# Reading one binder helix against the phosphatase NudJ

The target is the phosphatase NudJ from Gammaproteobacteria, shown here by a sequence that may be one domain of it. The binder is a minibinder, a small designed protein of 94 residues.

Target sequence: MIATIAQDSPRWRPNATVAAVIADGDRFLLVEESDPSTGATVFNQPAGHLEPGEGLIAAVEREVLEETRWHCHVSNYLGVALYTGGNGVTYLRHTFVATALTHDPTKALDPSIIAVHWFSLDEIRHRSQQLRSPLVYKAIEQFIKGQWAPLSLVVDL

Starting design: SGDLIRRVEEAMERLARTAERLREAADSGDPEAIAEIARELDEAEREHGELVADLEEAIARGEAEELKNTAISLAIFRNNVGNMRLRIRLLAEN

In silico complex, binder last:
């Protein structure tokens, strides 16, 4: 019998991302970005990958600032969604509720961002074909229904 | 400034109770309760305007650092009022 000493196989892992639902009255902060695969304009919450050594709340604050120039306050955890895109990549997206506080127009906007918008729900519905993924509208629905958790649910050791 | 902090905390607590009542009214389909909540939101918006004006006056007196958490609370308050109004509108569309 030949004993095989197996090297650990690479574990499959999703891409961990964060996003923020940011409302001001009845309007929502969305970013306009170019889809690199099609060149089409799409709309998304401010969102991005978790970086090494970064806490989840800090990641949300950083992505919102980089993509919209807003400093924000994260107040709640909206939830986690699992989504596999057309590229075959699976995202584990943690969405938070945040409030935009101050705008810093002196910072350069992330070059991937075409524009930043405060859209009403009606404006979002009219653009449903241009939303980056089903998660964009789903997160807004969850926010409107009050389906969020206290931020204490998120442990960042 | 302690008076303003307390007033904002009390306003946040009242709004939280209103939000609970809206969730209950939406579940039961009680249109009279929803209409009463809509009127409470009108008063909440007026109260928000008064608290913001008092906050701005206090900041002009140099109390900005002392009131930074209060300013955050008022932004959250406005946001919650807007969310409840949107919820009410969506209920009426069904």
């Amino acid at each position: 019998m030949i004993a095989t000493i197996a090297q650990d196989s690479p574990r499959w892992r999703p891409n961990a991302t964060v996003a923020a639902v940011i409302a001001d009255g009845d309007r929502f902060l969305l970013v306009e970005e170019s889809d690199p695969s099609t060149g089409a304009t799409v709309f998304n919450q401010p969102a991005g990958h978790l970086e090494p050594g970064e806490g989840l709340i800090a990641a949300v604050e950083r992505e919102v600032l980089e993509e919209t120039r807003w400093h924000c306050h994260v107040s709640n955890y909206l939830g986690v969604a699992l989504y596999t895109g057309g590229n075959g990549v699976t995202y584990l997206r943690h969405t938070f509720v945040a409030t935009a506080l101050t705008h810093d127009p002196t910072k350069a906007l992330d070059p991937s961002i075409i524009a930043v918008h405060w859209f009403s729900l009606d404006e979002i519905r009219h653009r449903s074909q241009q939303l980056r993924s089903p998660l964009v509208y789903k997160a807004i629905e969850q926010f409107i229904k009050g389906q969020w958790a206290p931020l204490s649910l998120v442990v960042d050791l | 400034s302690g008076d303003l902090i307390r007033r904002v905390e009390e306003a946040m607590e009242r709004l939280a109770r209103t939000a609970e009542r809206l969730r209950e009214a939406a579940d039961s389909g009680d249109p009279e309760a929803i209409a009463e909540i809509a009127r409470e939101l009108d008063e909440a918006e007026r109260e928000h305007g008064e608290l913001v004006a008092d906050l701005e006056e206090a900041i002009a007196r140099g109390e900005a650092e002392e009131l930074k958490n209060t300013a955050i609370s008022l932004a959250i308050f406005r946001n919650n009022v807007g969310n409840m109004r949107l919820r009410i509108r969506l209920l009426a569309e069904n």

The structures and outcomes here are all computed: each verdict condenses how a structure prediction model sees the interface, and none is a laboratory measurement.

In the starting design, the binder's third helix carries the modelled interface. Near its beginning, Ile72 packs on the target's His73 and Leu101, Arg78 forms a salt bridge with Asp24, and Asn79 hydrogen-bonds to the backbone of Ala23 and Asp24 while packing on Ala23. Further along, Asn83 rests on Phe143 and Ile144, Leu86 on Phe28, Leu121 and Ile144, and Leu90 on Leu121 and Ile144. Near the end, Arg89 pairs with Asp122, although it also lies close to the like-charged Arg125, and Glu93 pairs with Arg125. The target thus offers greasy patches bordered by charges.

Each round replaces one or two binder residues in the current lead, the best design so far.

## Round 1: Arg89Phe

What happens when the arginine facing the target's Asp122 becomes an aromatic residue?

Predicted affinity decreases sharply, and the current lead stays. Arg89 had a salt bridge with Asp122; with Phe89, the model no longer settles on a confident placement. A likely reason is that phenylalanine has no charge to offer Asp122, even though it removes the repulsion from Arg125.

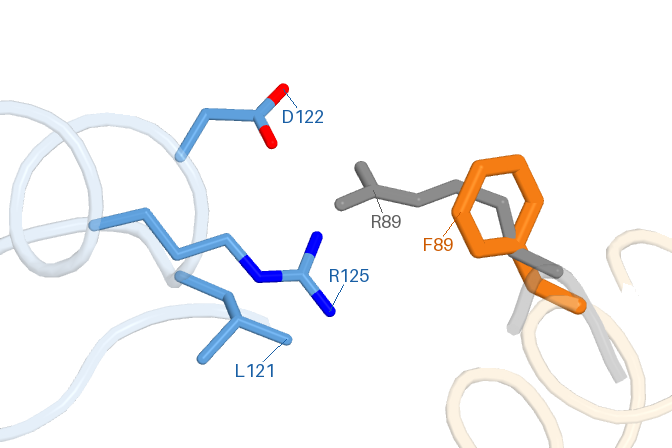
Close-up of Arg89Phe, with the old side chain in gray, the new one in orange and the target's Leu121, Asp122 and Arg125 in blue. Throughout, dashed lines are the polar contacts of just the one model drawn; some don't hold up in repeat predictions, and the text doesn't count them.

## Round 2: Arg78Gln/Leu90Met

Can a neutral side chain stand in for Arg78 while methionine replaces Leu90?

Predicted affinity decreases, so the starting design remains the current lead. Arg78 had a salt bridge with the target's Asp24, and Leu90 packed on Leu121 and Ile144; the pair leaves the binder without a reliable modelled position. Glutamine cannot keep the charge pairing, which may contribute, but the two replacements are not separated.

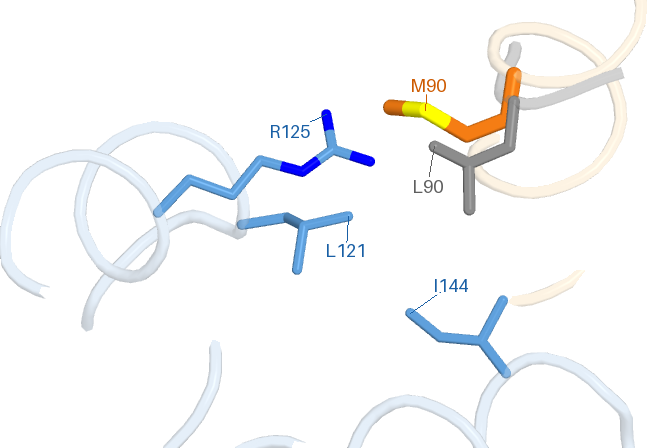
Close-up of Leu90Met, laid onto the earlier design's pose, with the target's Leu121, Arg125 and Ile144.

## Round 3: Ala75Ser

Ala75 sits on the helix with only slight contact to the target's Thr99 and Leu101. Does a small hydroxyl group help there?

It does not, in the model's view: predicted affinity decreases and the current lead is unchanged. The placement of the binder becomes uncertain. Serine is slightly larger and more polar than alanine, and this spot may tolerate neither change well.

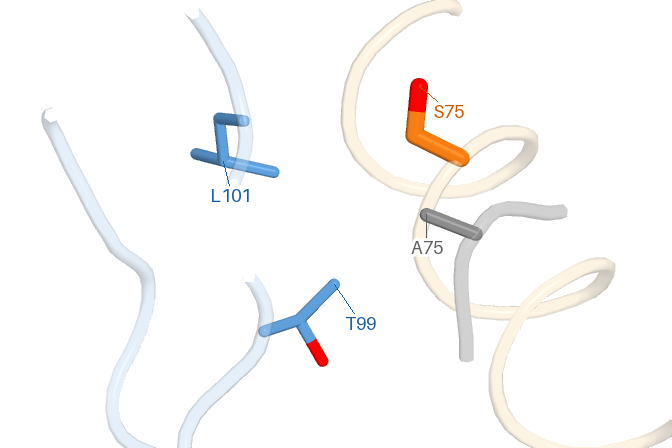
Close-up of Ala75Ser, with the target's Thr99 and Leu101.

## Round 4: Ala75Asn

What if the same alanine becomes asparagine, which is bulkier and more polar than serine?

Again predicted affinity decreases, and the lead is kept. Alanine's light contact with Thr99 and Leu101 gives way to an interface the model cannot place with confidence. The result fits the same tentative reading, that added size or polarity is unwelcome here.

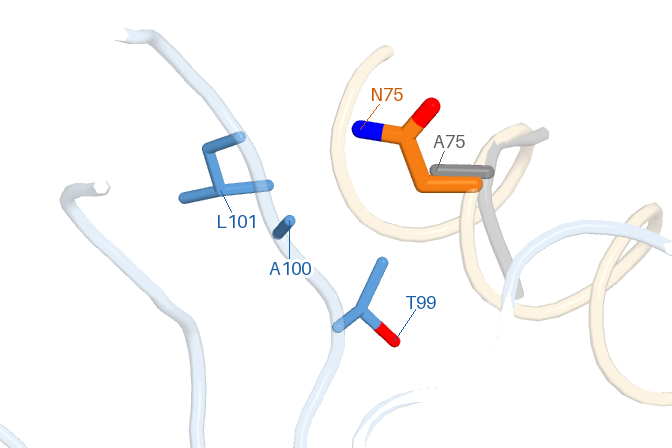
Close-up of Ala75Asn, with the target's Thr99, Ala100 and Leu101.

## Round 5: Arg89Gln/Glu93Phe

Both residues form salt bridges, Arg89 with the target's Asp122 and Glu93 with its Arg125. Can the helix end do without those charges?

Predicted affinity decreases, and the current lead holds its place. No dependable pose emerges. Neither glutamine nor phenylalanine can form the salt bridge it replaces, a plausible cause, though the shares of the two positions remain unknown.

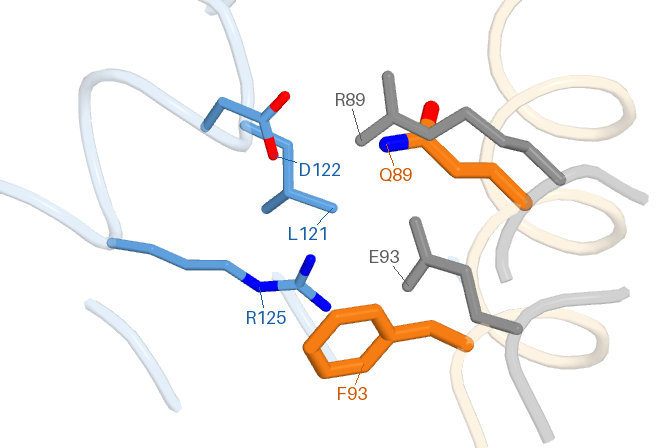
Close-up of Arg89Gln/Glu93Phe, with the target's Leu121, Asp122 and Arg125.

## Round 6: Ala75Gly/Glu93Gln

Here position 75 shrinks instead of growing, and Glu93 becomes its neutral counterpart. Is that gentler?

Predicted affinity still decreases, and the lead does not change. The model loses its confident view of the contacts, including Ala75's slight touch on Thr99 and Leu101 and Glu93's salt bridge with the target's Arg125. Losing the negative charge at 93 may matter, but glycine, which makes helices more flexible, could equally be responsible.

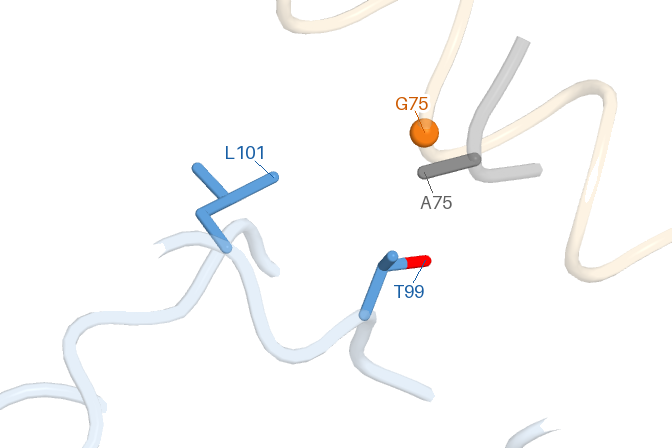
Close-up of Ala75Gly, with the target's Thr99 and Leu101.

## Round 7: Gly82Arg

Gly82 lies on the helix beside the target's Gly25, with little contact. What does a long, positive side chain do there?

Predicted affinity increases, and this design becomes the current lead. Arg82 forms a salt bridge with the target's Asp24 and packs on Gly25, so an almost idle position now takes part. Opposite charges offer a natural explanation. The pose also shifts: Ile76 gains packing on His73 and Thr99, while Ile72 loses His73, and Asn83 and Leu86 lose Ile144. The gain may therefore not belong to the new side chain's contacts alone.

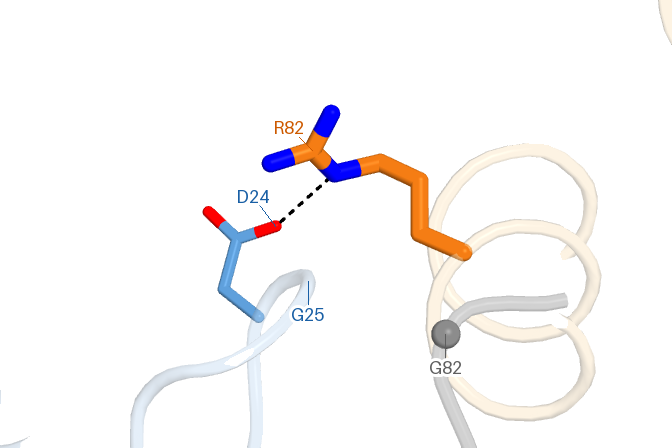
Close-up of Gly82Arg, with the target's Asp24 and Gly25.

## Round 8: Ile76Ala/Arg82Gln

Starting from the Arg82 design, what if Ile76 is trimmed to alanine and Arg82 loses its charge?

Predicted affinity decreases sharply, and the Arg82 design stays in front. Ile76 had packed on the target's His73 and Thr99, and Arg82 had paired with Asp24; now the pose is no longer confident. Less greasy surface and a missing charge could both hurt, and this pair cannot tell them apart.

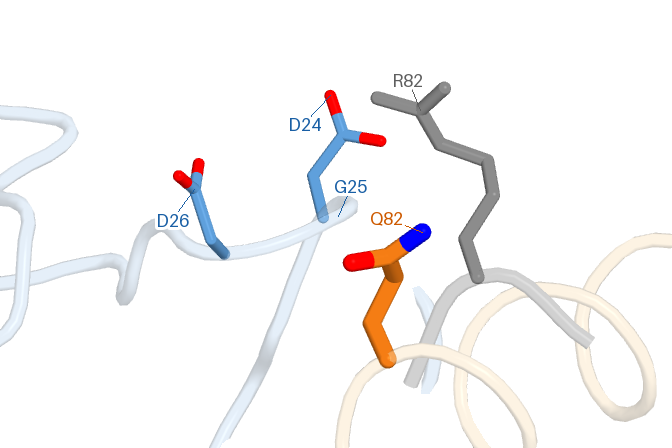
Close-up of Arg82Gln, with the target's Asp24, Gly25 and Asp26.

## Round 9: Asn83Arg/Leu90Tyr

Asn83 packs on the target's Phe143, and Leu90 on Leu121 and Ile144. What follows from a longer side chain at 83 and an aromatic one at 90?

Predicted affinity increases sharply, and the double replacement becomes the current lead. Arg83 reaches Phe143, Ile144 and Trp148 and hydrogen-bonds to the backbone of Ile144. Tyr90 gives up its former partners and packs on Arg125. The pose shifts as well, returning Ile72 to His73 and Asn79 to Ala23, while Ile76 lets go of His73 and Thr99. Arginine's greater reach probably helps at 83, but the credit is shared until the positions are tested apart.

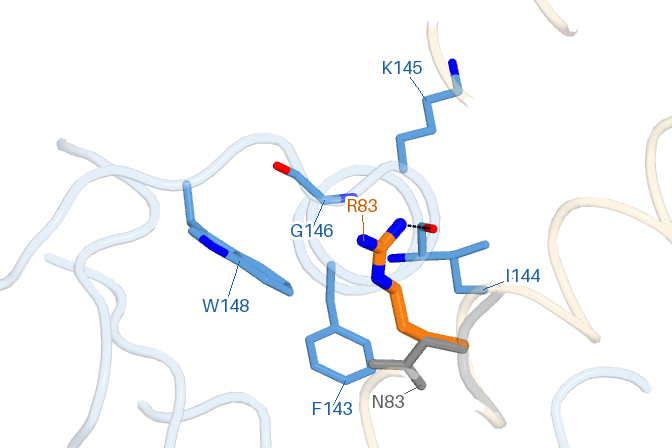
Close-up of Asn83Arg, with the old binder laid onto the new pose and the target's Phe143, Ile144, Lys145, Gly146 and Trp148.

## Round 10: Arg87Met

Arg87 packs on the target's Ile144 and Lys145. Would an uncharged, flexible side chain do better?

Predicted affinity decreases, and the lead from round 9 remains. Met87 touches the same two residues, and Tyr90 even gains contacts with Glu141, Ile144 and Lys145. Meanwhile Asn79 loses its packing on Ala23 and its hydrogen bond to the backbone of Gly25. That loss may weigh on the result, but the contacts do not settle the matter.

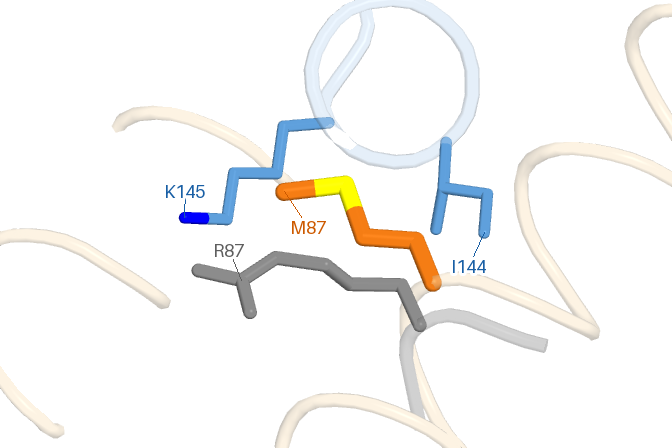
Close-up of Arg87Met, with the target's Ile144 and Lys145.

## Round 11: Ile72Pro/Arg82Tyr

Can proline replace Ile72, which packs on the target's His73 and Leu101, while tyrosine takes over from Arg82 beside Gly25?

Predicted affinity decreases, and the lead is retained. Pro72 keeps His73 but loses Leu101. Tyr82 packs on both Gly25 and Asp26, and Arg87 gains a hydrogen bond to the backbone of Lys145. Proline fits poorly within helices, which makes it a reasonable suspect, though tyrosine's part is not isolated.

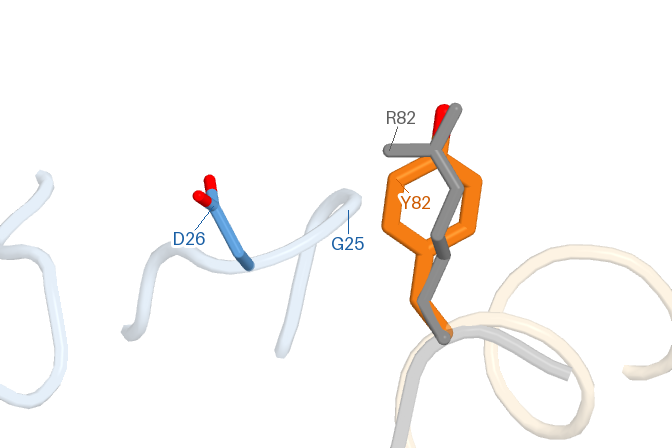
Close-up of Arg82Tyr, with the target's Gly25 and Asp26.

## Round 12: Arg78Tyr/Leu86Trp

What if Arg78, paired with the target's Asp24, and Leu86, packed on Phe28 and Ile144, both become large aromatics?

Predicted affinity decreases sharply, and the current lead stands. The model finds no trustworthy placement. Tyrosine cannot replace arginine's positive charge, and tryptophan may be too bulky for leucine's place; either could account for the fall.

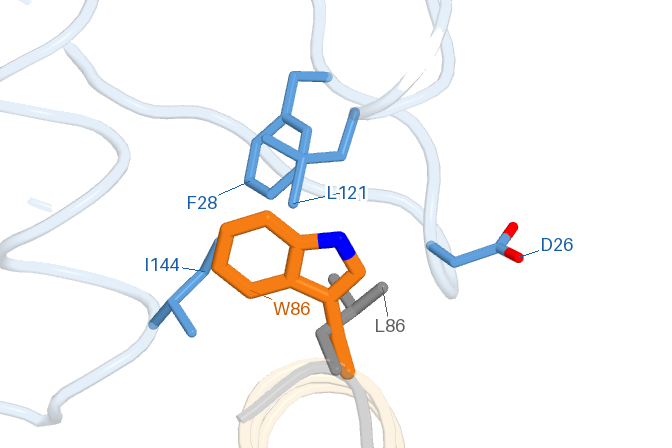
Close-up of Leu86Trp, laid onto the earlier design's pose, with the target's Asp26, Phe28, Leu121 and Ile144.

## Round 13: Asn80Ile/Arg82Lys

Asn80 only grazes the target's Trp148. Does a greasy side chain there help, alongside a lysine at 82?

Predicted affinity decreases sharply, leaving the lead as it was. Lys82 packs on Gly25 and gains a salt bridge with Asp24, and Arg89 gains one with Asp26. Yet Ile80 finds no lasting contact, and Asn79 loses its packing on Ala23 and its hydrogen bonds to the backbone of Ala23 and Gly25. Those losses may outweigh the new charge pairs, but this round alone cannot assign the blame.

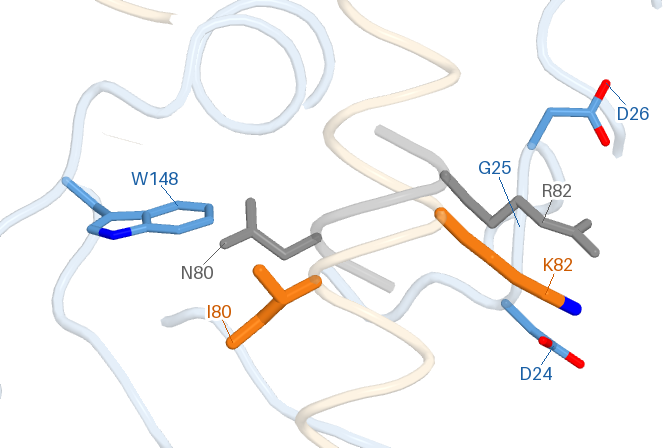
Close-up of Asn80Ile/Arg82Lys, with the target's Asp24, Gly25, Asp26 and Trp148.

## Round 14: Arg87Trp/Tyr90Leu

Position 87 now receives a broad aromatic, and position 90 returns to its original leucine. How does the pair fare?

Predicted affinity increases, and this design becomes the current lead. Trp87 packs on the target's Ile144 and Lys145, just as Arg87 did, while Leu90 packs on Ile144 instead of Arg125. More nonpolar surface near Ile144 is a plausible benefit, but the two replacements share the credit.

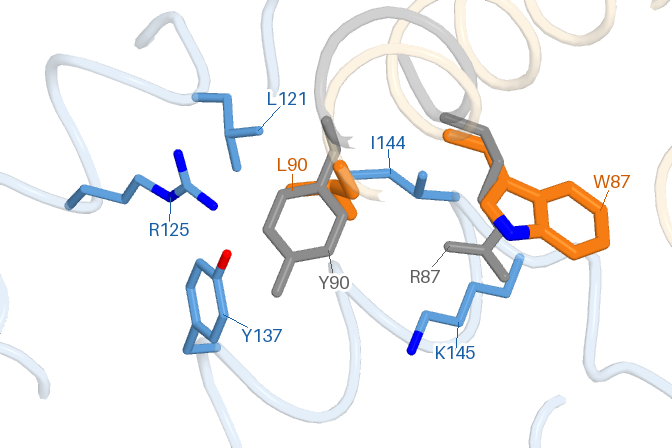
Close-up of Arg87Trp/Tyr90Leu, with the target's Leu121, Arg125, Tyr137, Ile144 and Lys145.

## Round 15: Arg83Ile

Arg83 touches a largely greasy patch of the target. Would isoleucine suit it better?

Predicted affinity decreases sharply, and the round 14 design remains in the lead. Ile83 still packs on Phe143 and Ile144 and adds Phe28, but it loses Trp148 and the hydrogen bond to the backbone of Ile144. Isoleucine is shorter and has no polar group in its side chain, which probably explains those losses. Elsewhere, Leu86 gains Asp26 and Asn79 loses Ala23.

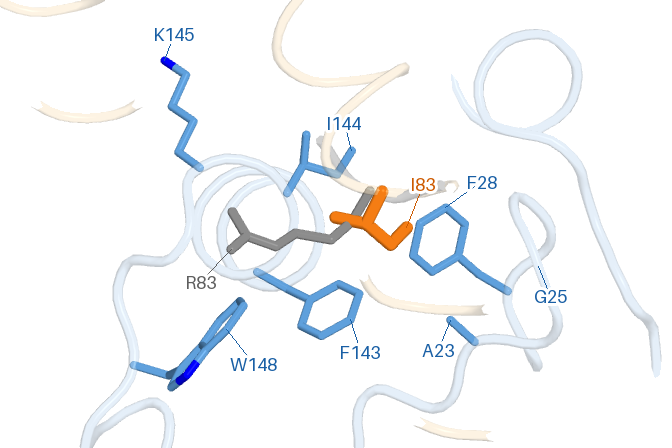
Close-up of Arg83Ile, with the target's Ala23, Gly25, Phe28, Phe143, Ile144, Lys145 and Trp148.

## Round 16: Arg82Lys

Lysine returns to position 82, this time alone. Does it matter which positive residue sits there?

Predicted affinity stays about the same, so the current lead is not replaced. Arg82 packs on the target's Gly25; Lys82 packs on Gly25 and Asp26. Both side chains are long and positively charged, which likely makes them interchangeable here.

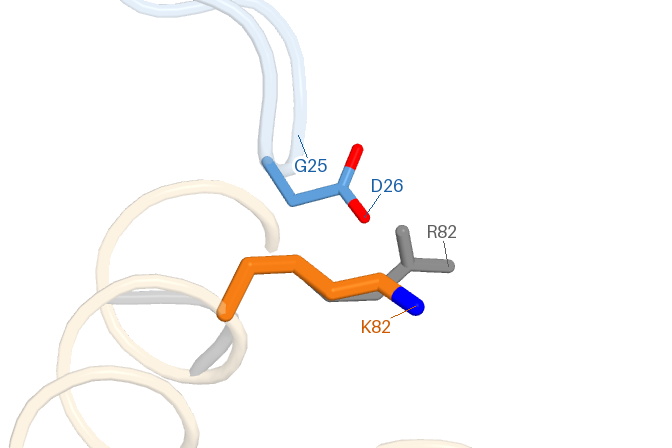
Close-up of Arg82Lys, with the target's Gly25 and Asp26.

## The best design and what this target wants

The best design overall is the one from round 14. It differs from the start by Gly82Arg, Asn83Arg and Arg87Trp, and its predicted affinity is far higher.

Final design: SGDLIRRVEEAMERLARTAERLREAADSGDPEAIAEIARELDEAEREHGELVADLEEAIARGEAEELKNTAISLAIFRNNVRRMRLWIRLLAEN

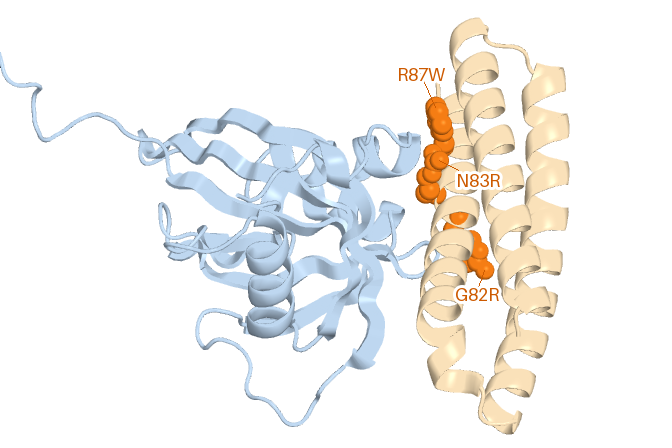
The whole final complex, with the target in pale blue, the binder in pale orange and the side chains that differ from the start as orange spheres.

The predictions favor a helix that matches both the target's greasy patches and its charges. Position 83 gives one of the clearest lessons: arginine, spanning Phe143, Ile144 and Trp148 with a hydrogen bond to the backbone, is strongly preferred to isoleucine. Position 82 favors a long, positive side chain near Asp24 and Gly25, with arginine and lysine about equal; glutamine and tyrosine appear only in weaker pairs.

Arginine at 89, facing Asp122, is well worth keeping, since phenylalanine alone costs a great deal. Keeping Arg78 for Asp24 and Glu93 for Arg125 also looks wise, though their replacements were only tried in pairs. Position 75 favors alanine over serine or asparagine, while glycine remains unresolved.

For the greasy contacts, Ile72, Ile76 and Leu86 are sensible to retain, again on evidence from pairs. Tryptophan at 87 and leucine at 90 work together near Ile144, but their separate contributions are unknown; methionine at 87 is disfavored. Asn79 deserves protection, because its contacts with Ala23 and Gly25 are disturbed in several weaker designs. The predictions advise against discarding charges that have partners, enlarging the tight spot at 75, or assuming that a greasy patch always wants a greasy side chain.